Q: A phenylalanine in a loop marks this site on RlpA, a probable bacterial endolytic peptidoglycan transglycosylase, and a 69-residue minibinder is modelled against it.

Target: MRFFVLALVVGLTGCRTTRGSGDGLGEGLASFYGKELHGRPTASGEPFDKEAFTAAHRTLPFGACVLVTVLASGATVEVRVNDRGPFVAGRIIDVSEAAARTLGFIDAGVARVRLRRCD

Starting binder: QPEFAPGNPEDNEKAVAAQRARVAQLLENQGPAAALRELEQFLQRYGNRLTASGYHSLLELREELRRAQ

A model of the two together, with the target as the first chain:
């Protein structure tokens, strides 16, 4: 059983730059909501639940599914957008405490991440 | 002081942005102690009306100002 990894060729990559922006949502800093924010309203009207896999994003529609990947470790989690923000330069997403725990950056408080749409 | 409904994202975003701008102006003109006092008064009066993201943003600013003293 040797060599010949079949390269996956997606034949439509050339015309996807504008729509690919939806799949590739950029890189930047992530932080997380601590437990002290649990139960506080989000911009969607849904209460923040520190155990749900949710996030704040400035522009994605509420309900959007986002894959968050920590660049240093490759750890990845899916989150659902239910809030607006963050409002700090360089920060592109704030995730729930549960998501940050799964991503492994609770102690660091922040991580560099890449965002993609789940689908 | 700004008037806004709890959880309303448009009112919250505007209120947080306005408060951050006011705090930045005080920091420049009067130093971190004055800026911190203003921010803490705002949080005491209006903090329970902020969304999770808005409140989190202002708590982080508070910590920055505390370290600047």
């Amino acid at each position: 059983m040797r060599f010949f990894v079949l390269a996956l060729v997606v034949g439509l990559t050339g015309c996807r730059t504008t729509r690919g922006s939806g799949d590739g949502l950029g890189e930047g800093l992530a932080s997380f909501y601590g437990k002290e924010l649990h139960g506080r309203p989000t911009a969607s009207g849904e209460p923040f639940d520190k155990e749900a896999f949710t996030a704040a994003h400035r522009t994605l529609p509420f309900g959007a599914c986002v894959l968050v990947t920590v660049l240093a470790s490759g750890a990845t989690v899916e989150v659902r957008v239910n809030d607006r923000g963050p409002f700090v330069a360089g920060r592109i997403i704030d995730v729930s405490e549960a998501a940050a725990r799964t991503l492994g950056f609770i102690d660091a408080g922040v991580a560099r991440v890449r965002l993609r749409r789940c689908d | 002081q700004p008037e806004f409904a709890p959880g309303n994202p448009e009112d919250n975003e505007k209120a947080v942005a306005a408060q951050r701008a006011r705090v930045a102006q005080l920091l420049e003109n009067q130093g971190p102690a004055a800026a911190l006092r203003e921010l803490e008064q705002f949080l005491q009066r209006y903090g329970n009306r902020l969304t999770a993201s808005g409140y989190h943003s202002l708590l982080e600013l508070r910590e920055e100002l505390r370290r600047a003293q």

How should I read the comparisons?

A: Every structure and every effect on binding here is computed, not measured. Each design is compared with the reference, the best binder so far. Replacements are always in the binder.

Q: Binder S53, in helix 3, hydrogen-bonds with target D83 and R84, and binder H56 rests against target L37. Should S53K/H56I go into affinity maturation?

A: No; it is predicted to undermine binding severely. No reliable bound arrangement emerges. Lysine may be too long here, but either replacement could be responsible.

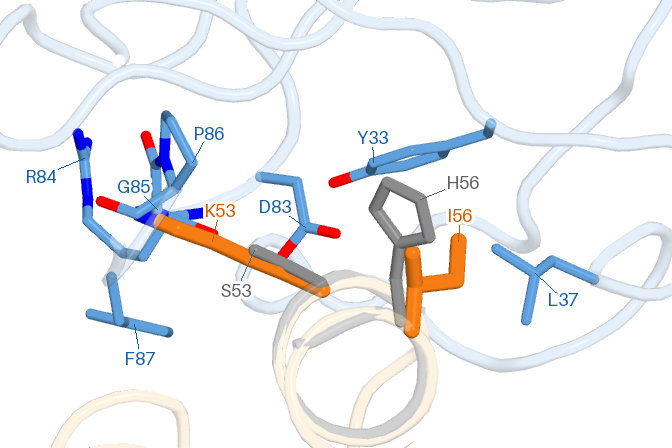
S53K/H56I is laid onto the earlier pose near target Y33, L37 and D83 to F87, with old side chains gray, new ones orange and target residues blue. Only one of the repeated predictions is pictured each time, with dashes for its possible hydrogen bonds; the text counts only contacts that most of the models share.

Q: The backbone of binder L50, in a loop, hydrogen-bonds to target R40. What would you anticipate from L50M?

A: Essentially no predicted change, so L50 stays. Methionine keeps that bond, which needs no particular side chain.

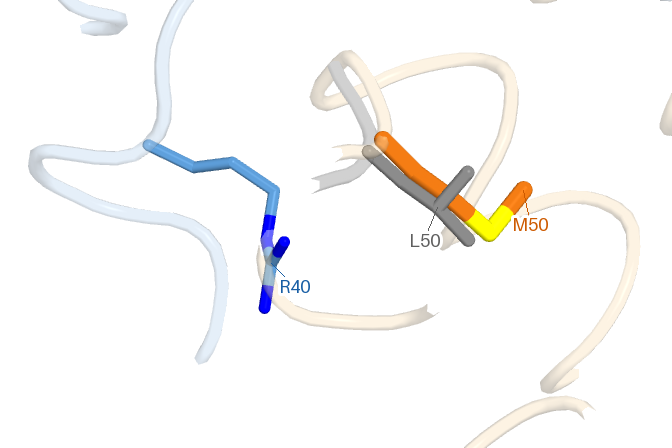
L50M is shown with target R40.

Q: Binder Y55, in helix 3, lies against target L37 and R40, while S53 bonds with D83 and R84. Is S53N/Y55W an upgrade?

A: Yes, a predicted upgrade, and the new reference. N53 keeps the backbone bond to D83, hydrogen-bonds to target Y33 and D94, and touches A56 and R84. W55 keeps the tyrosine's partners. The amide's added bonds may help, though neither replacement is tested alone.

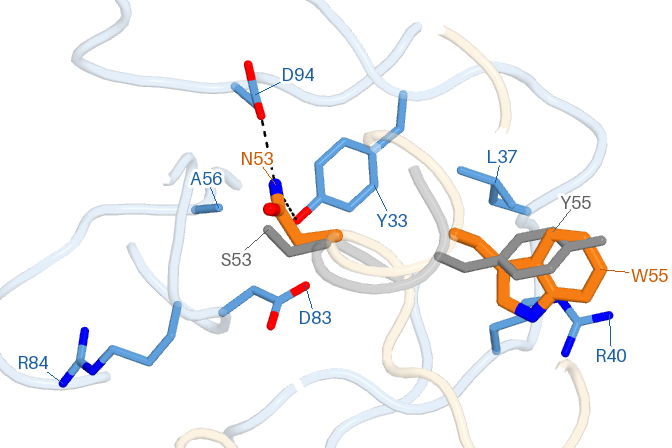
S53N/Y55W is shown with target Y33, L37, R40, A56, D83, R84 and D94.

Q: Binder A52, in helix 3, nestles against target Y33 and F48 and shares a backbone hydrogen bond with P41. Binder H56 now bonds to target S31 and F32 and touches Y33 and D94. Does A52M/H56F improve recognition?

A: No, predicted recognition worsens sharply, with no dependable pose. Crowding is plausible, but the two effects cannot be separated.

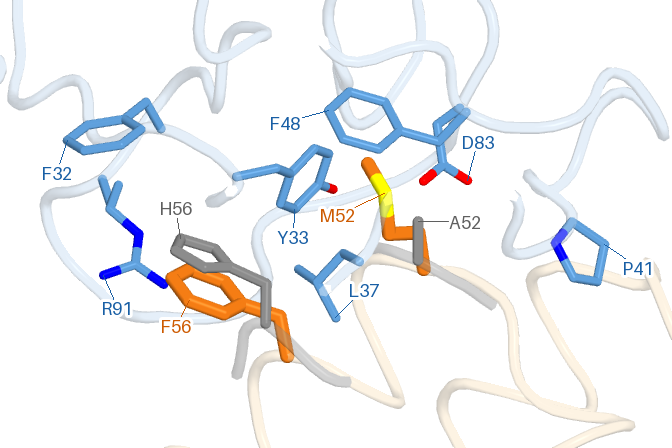
A52M/H56F is shown with target F32, Y33, L37, P41, F48, D83 and R91.

Q: Binder P9, in helix 1, touches target A43 and R84. Would the P9V variant bind less well?

A: No, it is expected to bind about as well, and P9 stays. Valine, also compact and nonpolar, keeps the same partners.

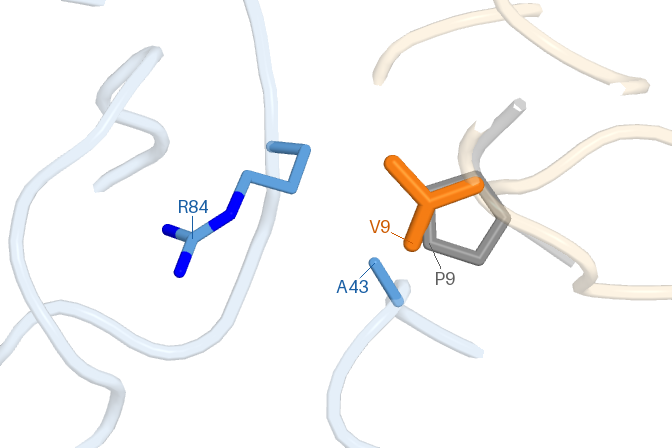
P9V is shown with target A43 and R84.

Q: Besides P9 at A43 and R84, there is binder L59 in helix 3, grazing target E36 and L37. How should P9D/L59W rank?

A: Far below the reference in predicted binding, without a trustworthy pose. Either the charge at 9 or the bulk at 59 might be the cause.

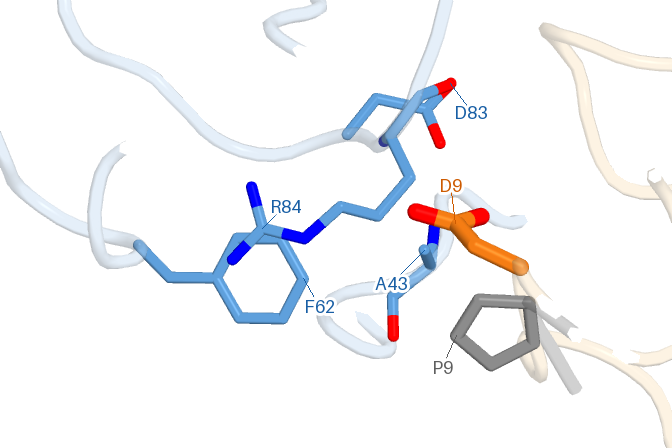
P9D is laid onto the earlier pose near target A43, F62, D83 and R84.

Q: Binder A52 sits against target Y33 and F48, its backbone bonded to P41. Should A52L go into affinity maturation?

A: No; it is predicted to undermine binding. Leucine also reaches target L37 and T42, but the P41 bond goes, as do the target contacts of binder P9 and T51. A new salt bridge from binder R62 to target E36 does not compensate. The larger side chain probably displaces the binder.

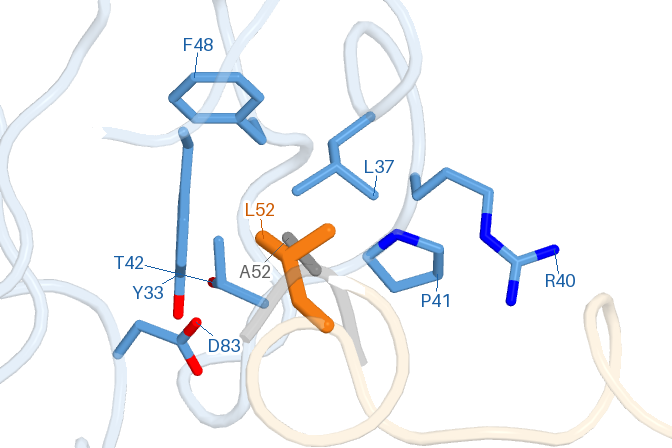
A52L is shown with target Y33, L37, R40, P41, T42, F48 and D83.

Q: Binder E13, in helix 1, leans on target F87, the loop phenylalanine. What would you anticipate from E13Y?

A: A large predicted improvement, making this the reference. Tyrosine lies against target R58, R84 and F87 and hydrogen-bonds to R58. Binder V16 and R20 also meet F87, although N53 loses its bond to Y33. An aromatic ring likely suits the phenyl ring and flat arginine groups better than a carboxylate does.

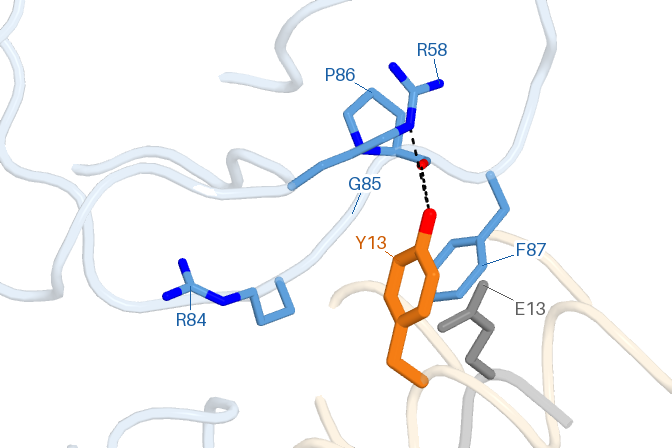
E13Y is shown with target R58 and R84 to F87.

Q: Binder A52 now touches target Y33, R40 and F48, still bonded to P41. Is A52V an upgrade?

A: No, a large predicted downgrade. Valine keeps the P41 bond and reaches L37 and T42, but binder R20 and S57 leave F87, and L50 loses its bond to R40. As with leucine, space seems limiting; valine's branching also suits helices poorly.

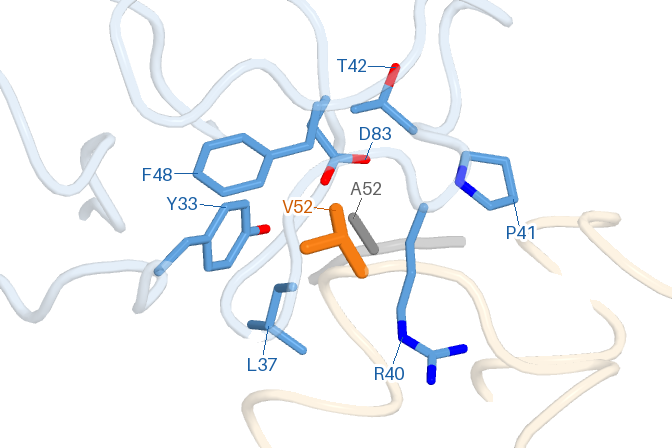
A52V is shown with target Y33, L37, R40, P41, T42, F48 and D83.

Q: Binder R20, in helix 1, contacts target F87, and E60, in helix 3, forms a salt bridge with target R91. Does R20N/E60D improve recognition?

A: No, predicted recognition worsens greatly. Both shorter side chains keep those interactions, so the contacts do not explain the drop or show which replacement causes it.

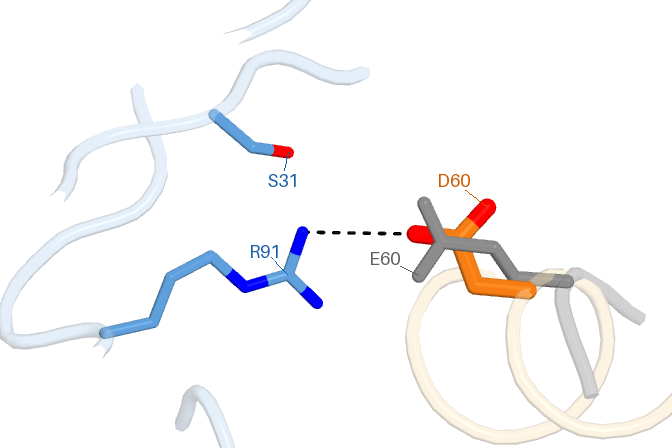
E60D is shown with target S31 and R91.

Q: Binder L50 bonds to target R40 through its backbone, while N53 bonds to D83 and D94 and touches Y33 and A56. Would L50Y/N53H bind less well?

A: Yes, much less well in the prediction. Those contacts persist and H53 adds target R84 through F87, while binder H56 loses its bond to F32. More contact need not mean better fit, though neither replacement can be singled out.

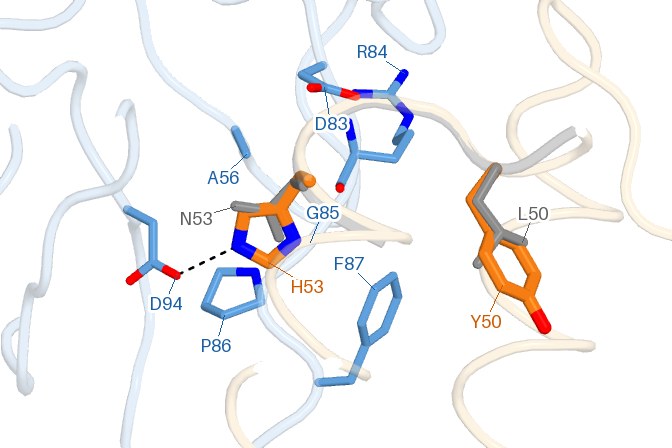
L50Y/N53H is shown with target A56, D83 to F87 and D94.

Q: Binder E60 pairs with target R91. How should E60V rank?

A: Below the reference in predicted binding. Valine makes no lasting target contact, so losing the salt bridge is the likely cost.

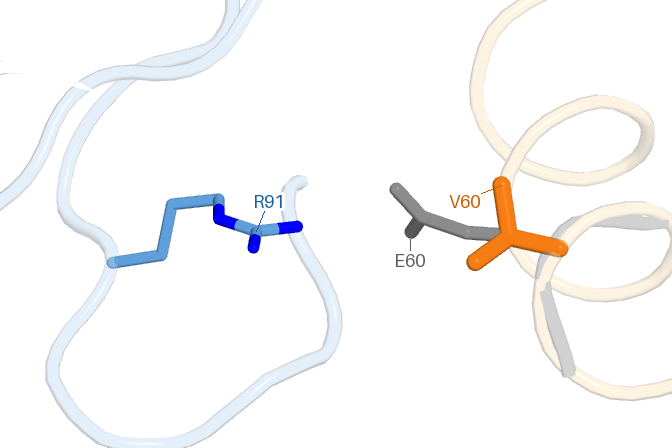
E60V is shown with target R91.

Q: Binder H56 bonds to the backbone of target F32 and touches Y33 and L37. Should H56G go into affinity maturation?

A: Optional; predicted binding seems unaffected, and H56 stays. Glycine only brushes L37, and binder A52 loses contact with F48. The histidine's contacts apparently contribute little overall.

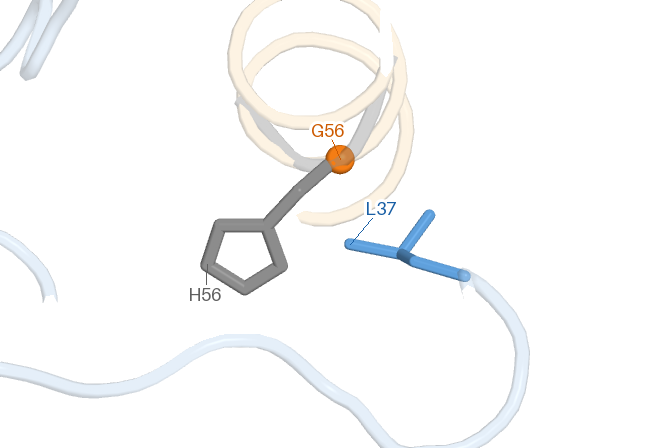
H56G is shown near target L37, with the old binder laid onto the new pose.

Q: Binder W55 lies against target L37 and R40. What would you anticipate from W55L?

A: A predicted improvement, and it becomes the reference. The partners are unchanged, so they offer no explanation. Perhaps the smaller, helix-friendly leucine fits this surface more comfortably.

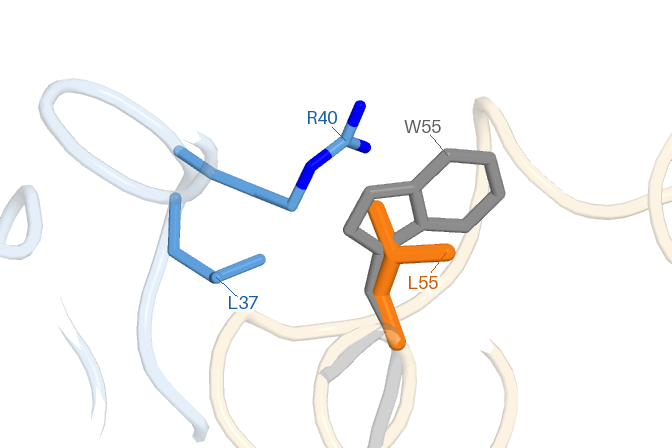
W55L is shown with target L37 and R40.

Q: Binder V16, in helix 1, touches target F87. Is V16H an upgrade?

A: No, a steep predicted downgrade. Histidine still touches F87, but may be too large or polar beside it.

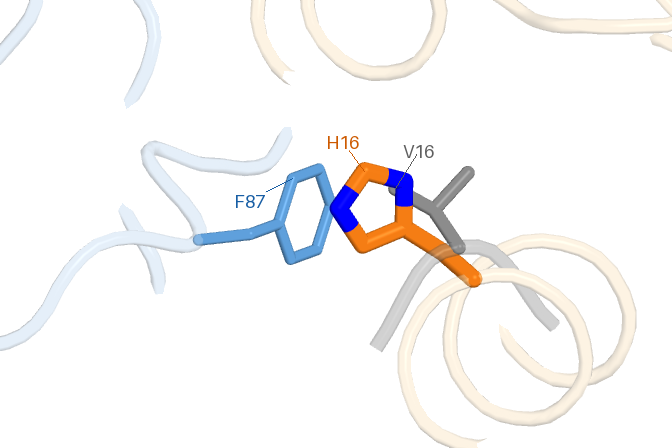
V16H is shown with target F87.

Q: At that same contact between V16 and F87, does V16W improve recognition?

A: No, predicted recognition worsens sharply. Tryptophan touches F87, but binder S57 loses it, and binder E60 comes near the like-charged target D94. Taken with histidine, this suggests limited room at 16.

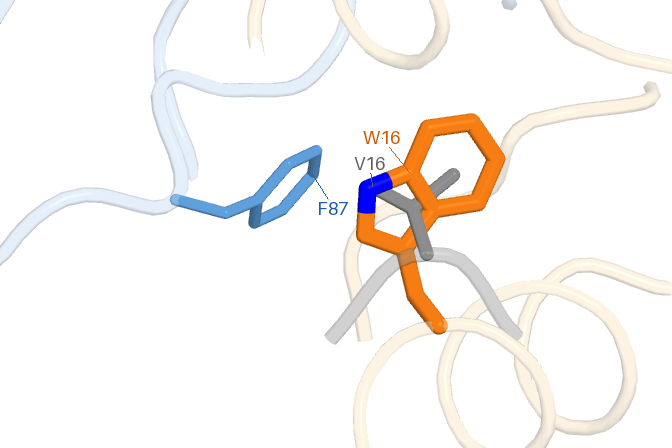
V16W is shown with target F87.

Q: Binder N48, in helix 2, only skims target R40. Would N48E bind less well?

A: No, about as well by prediction, so N48 stays. Glutamate remains just as peripheral and forms no salt bridge.

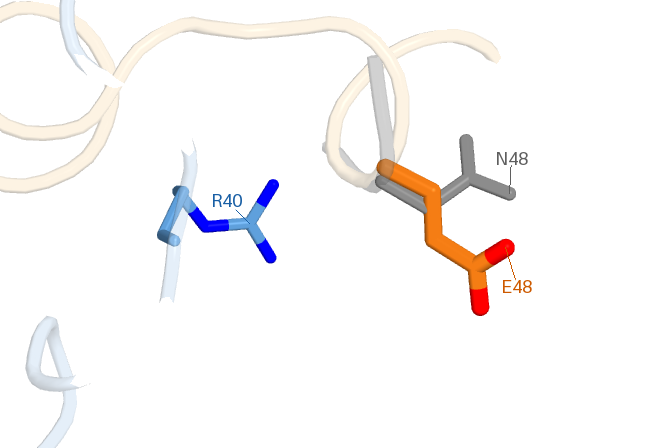
N48E is shown with target R40.

Q: Binder G54, in helix 3, makes glancing contact with target F87. How should G54L rank?

A: Below the reference in predicted binding. Leucine reaches F87, but binder V16 and R20 lose it, and Y13 loses R84. The new side chain probably intrudes where helix 1 meets the target loop.

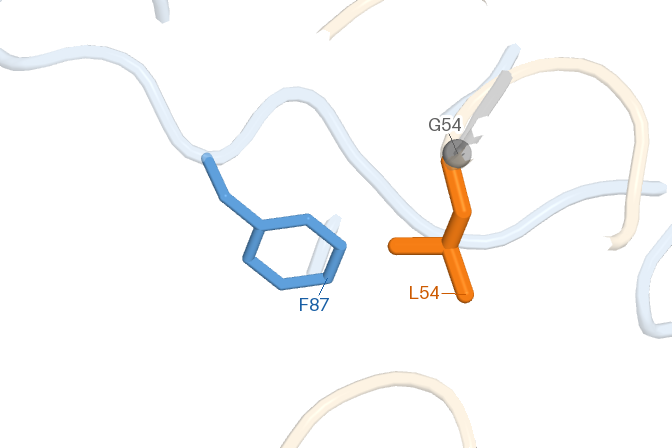
G54L is shown with target F87.

Q: Which design is best overall?

A: The one carrying E13Y/S53N/Y55L, predicted to bind far better than the start, with a confidently modelled interface.

Final binder: QPEFAPGNPEDNYKAVAAQRARVAQLLENQGPAAALRELEQFLQRYGNRLTANGLHSLLELREELRRAQ

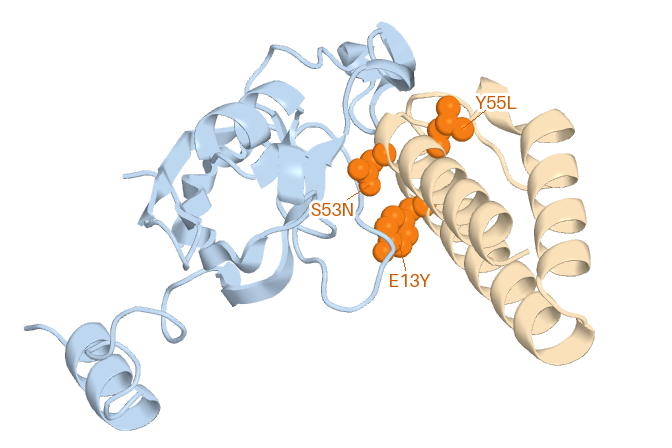
The final complex shows the target in pale blue, the binder in pale orange and the side chains that differ from the start as orange spheres.

Q: What does this target want from a binder?

A: The predictions favor surrounding target F87 with binder Y13, V16, R20 and S57. Tyrosine at 13 gives the largest gain and also covers target R84, although its bond to R58 is absent from the final model. Position 16 favors a compact nonpolar side chain, and 54 is better as glycine than leucine.

Across the site, they favor alanine at 52 against target Y33 and F48, leucine over tryptophan at 55 against L37 and R40, and glutamate at 60 opposite R91. Asparagine at 53 bonds to target D94, though its benefit is never isolated. Backbone bonds from binder 47, 50, 52 and 53 hold target R40, P41 and D83. Binder positions 9, 48, 50 and 56 tolerate the single replacements tried. The predictions argue against removing the charge at 60 and against adding bulk at 16, 52 or 54.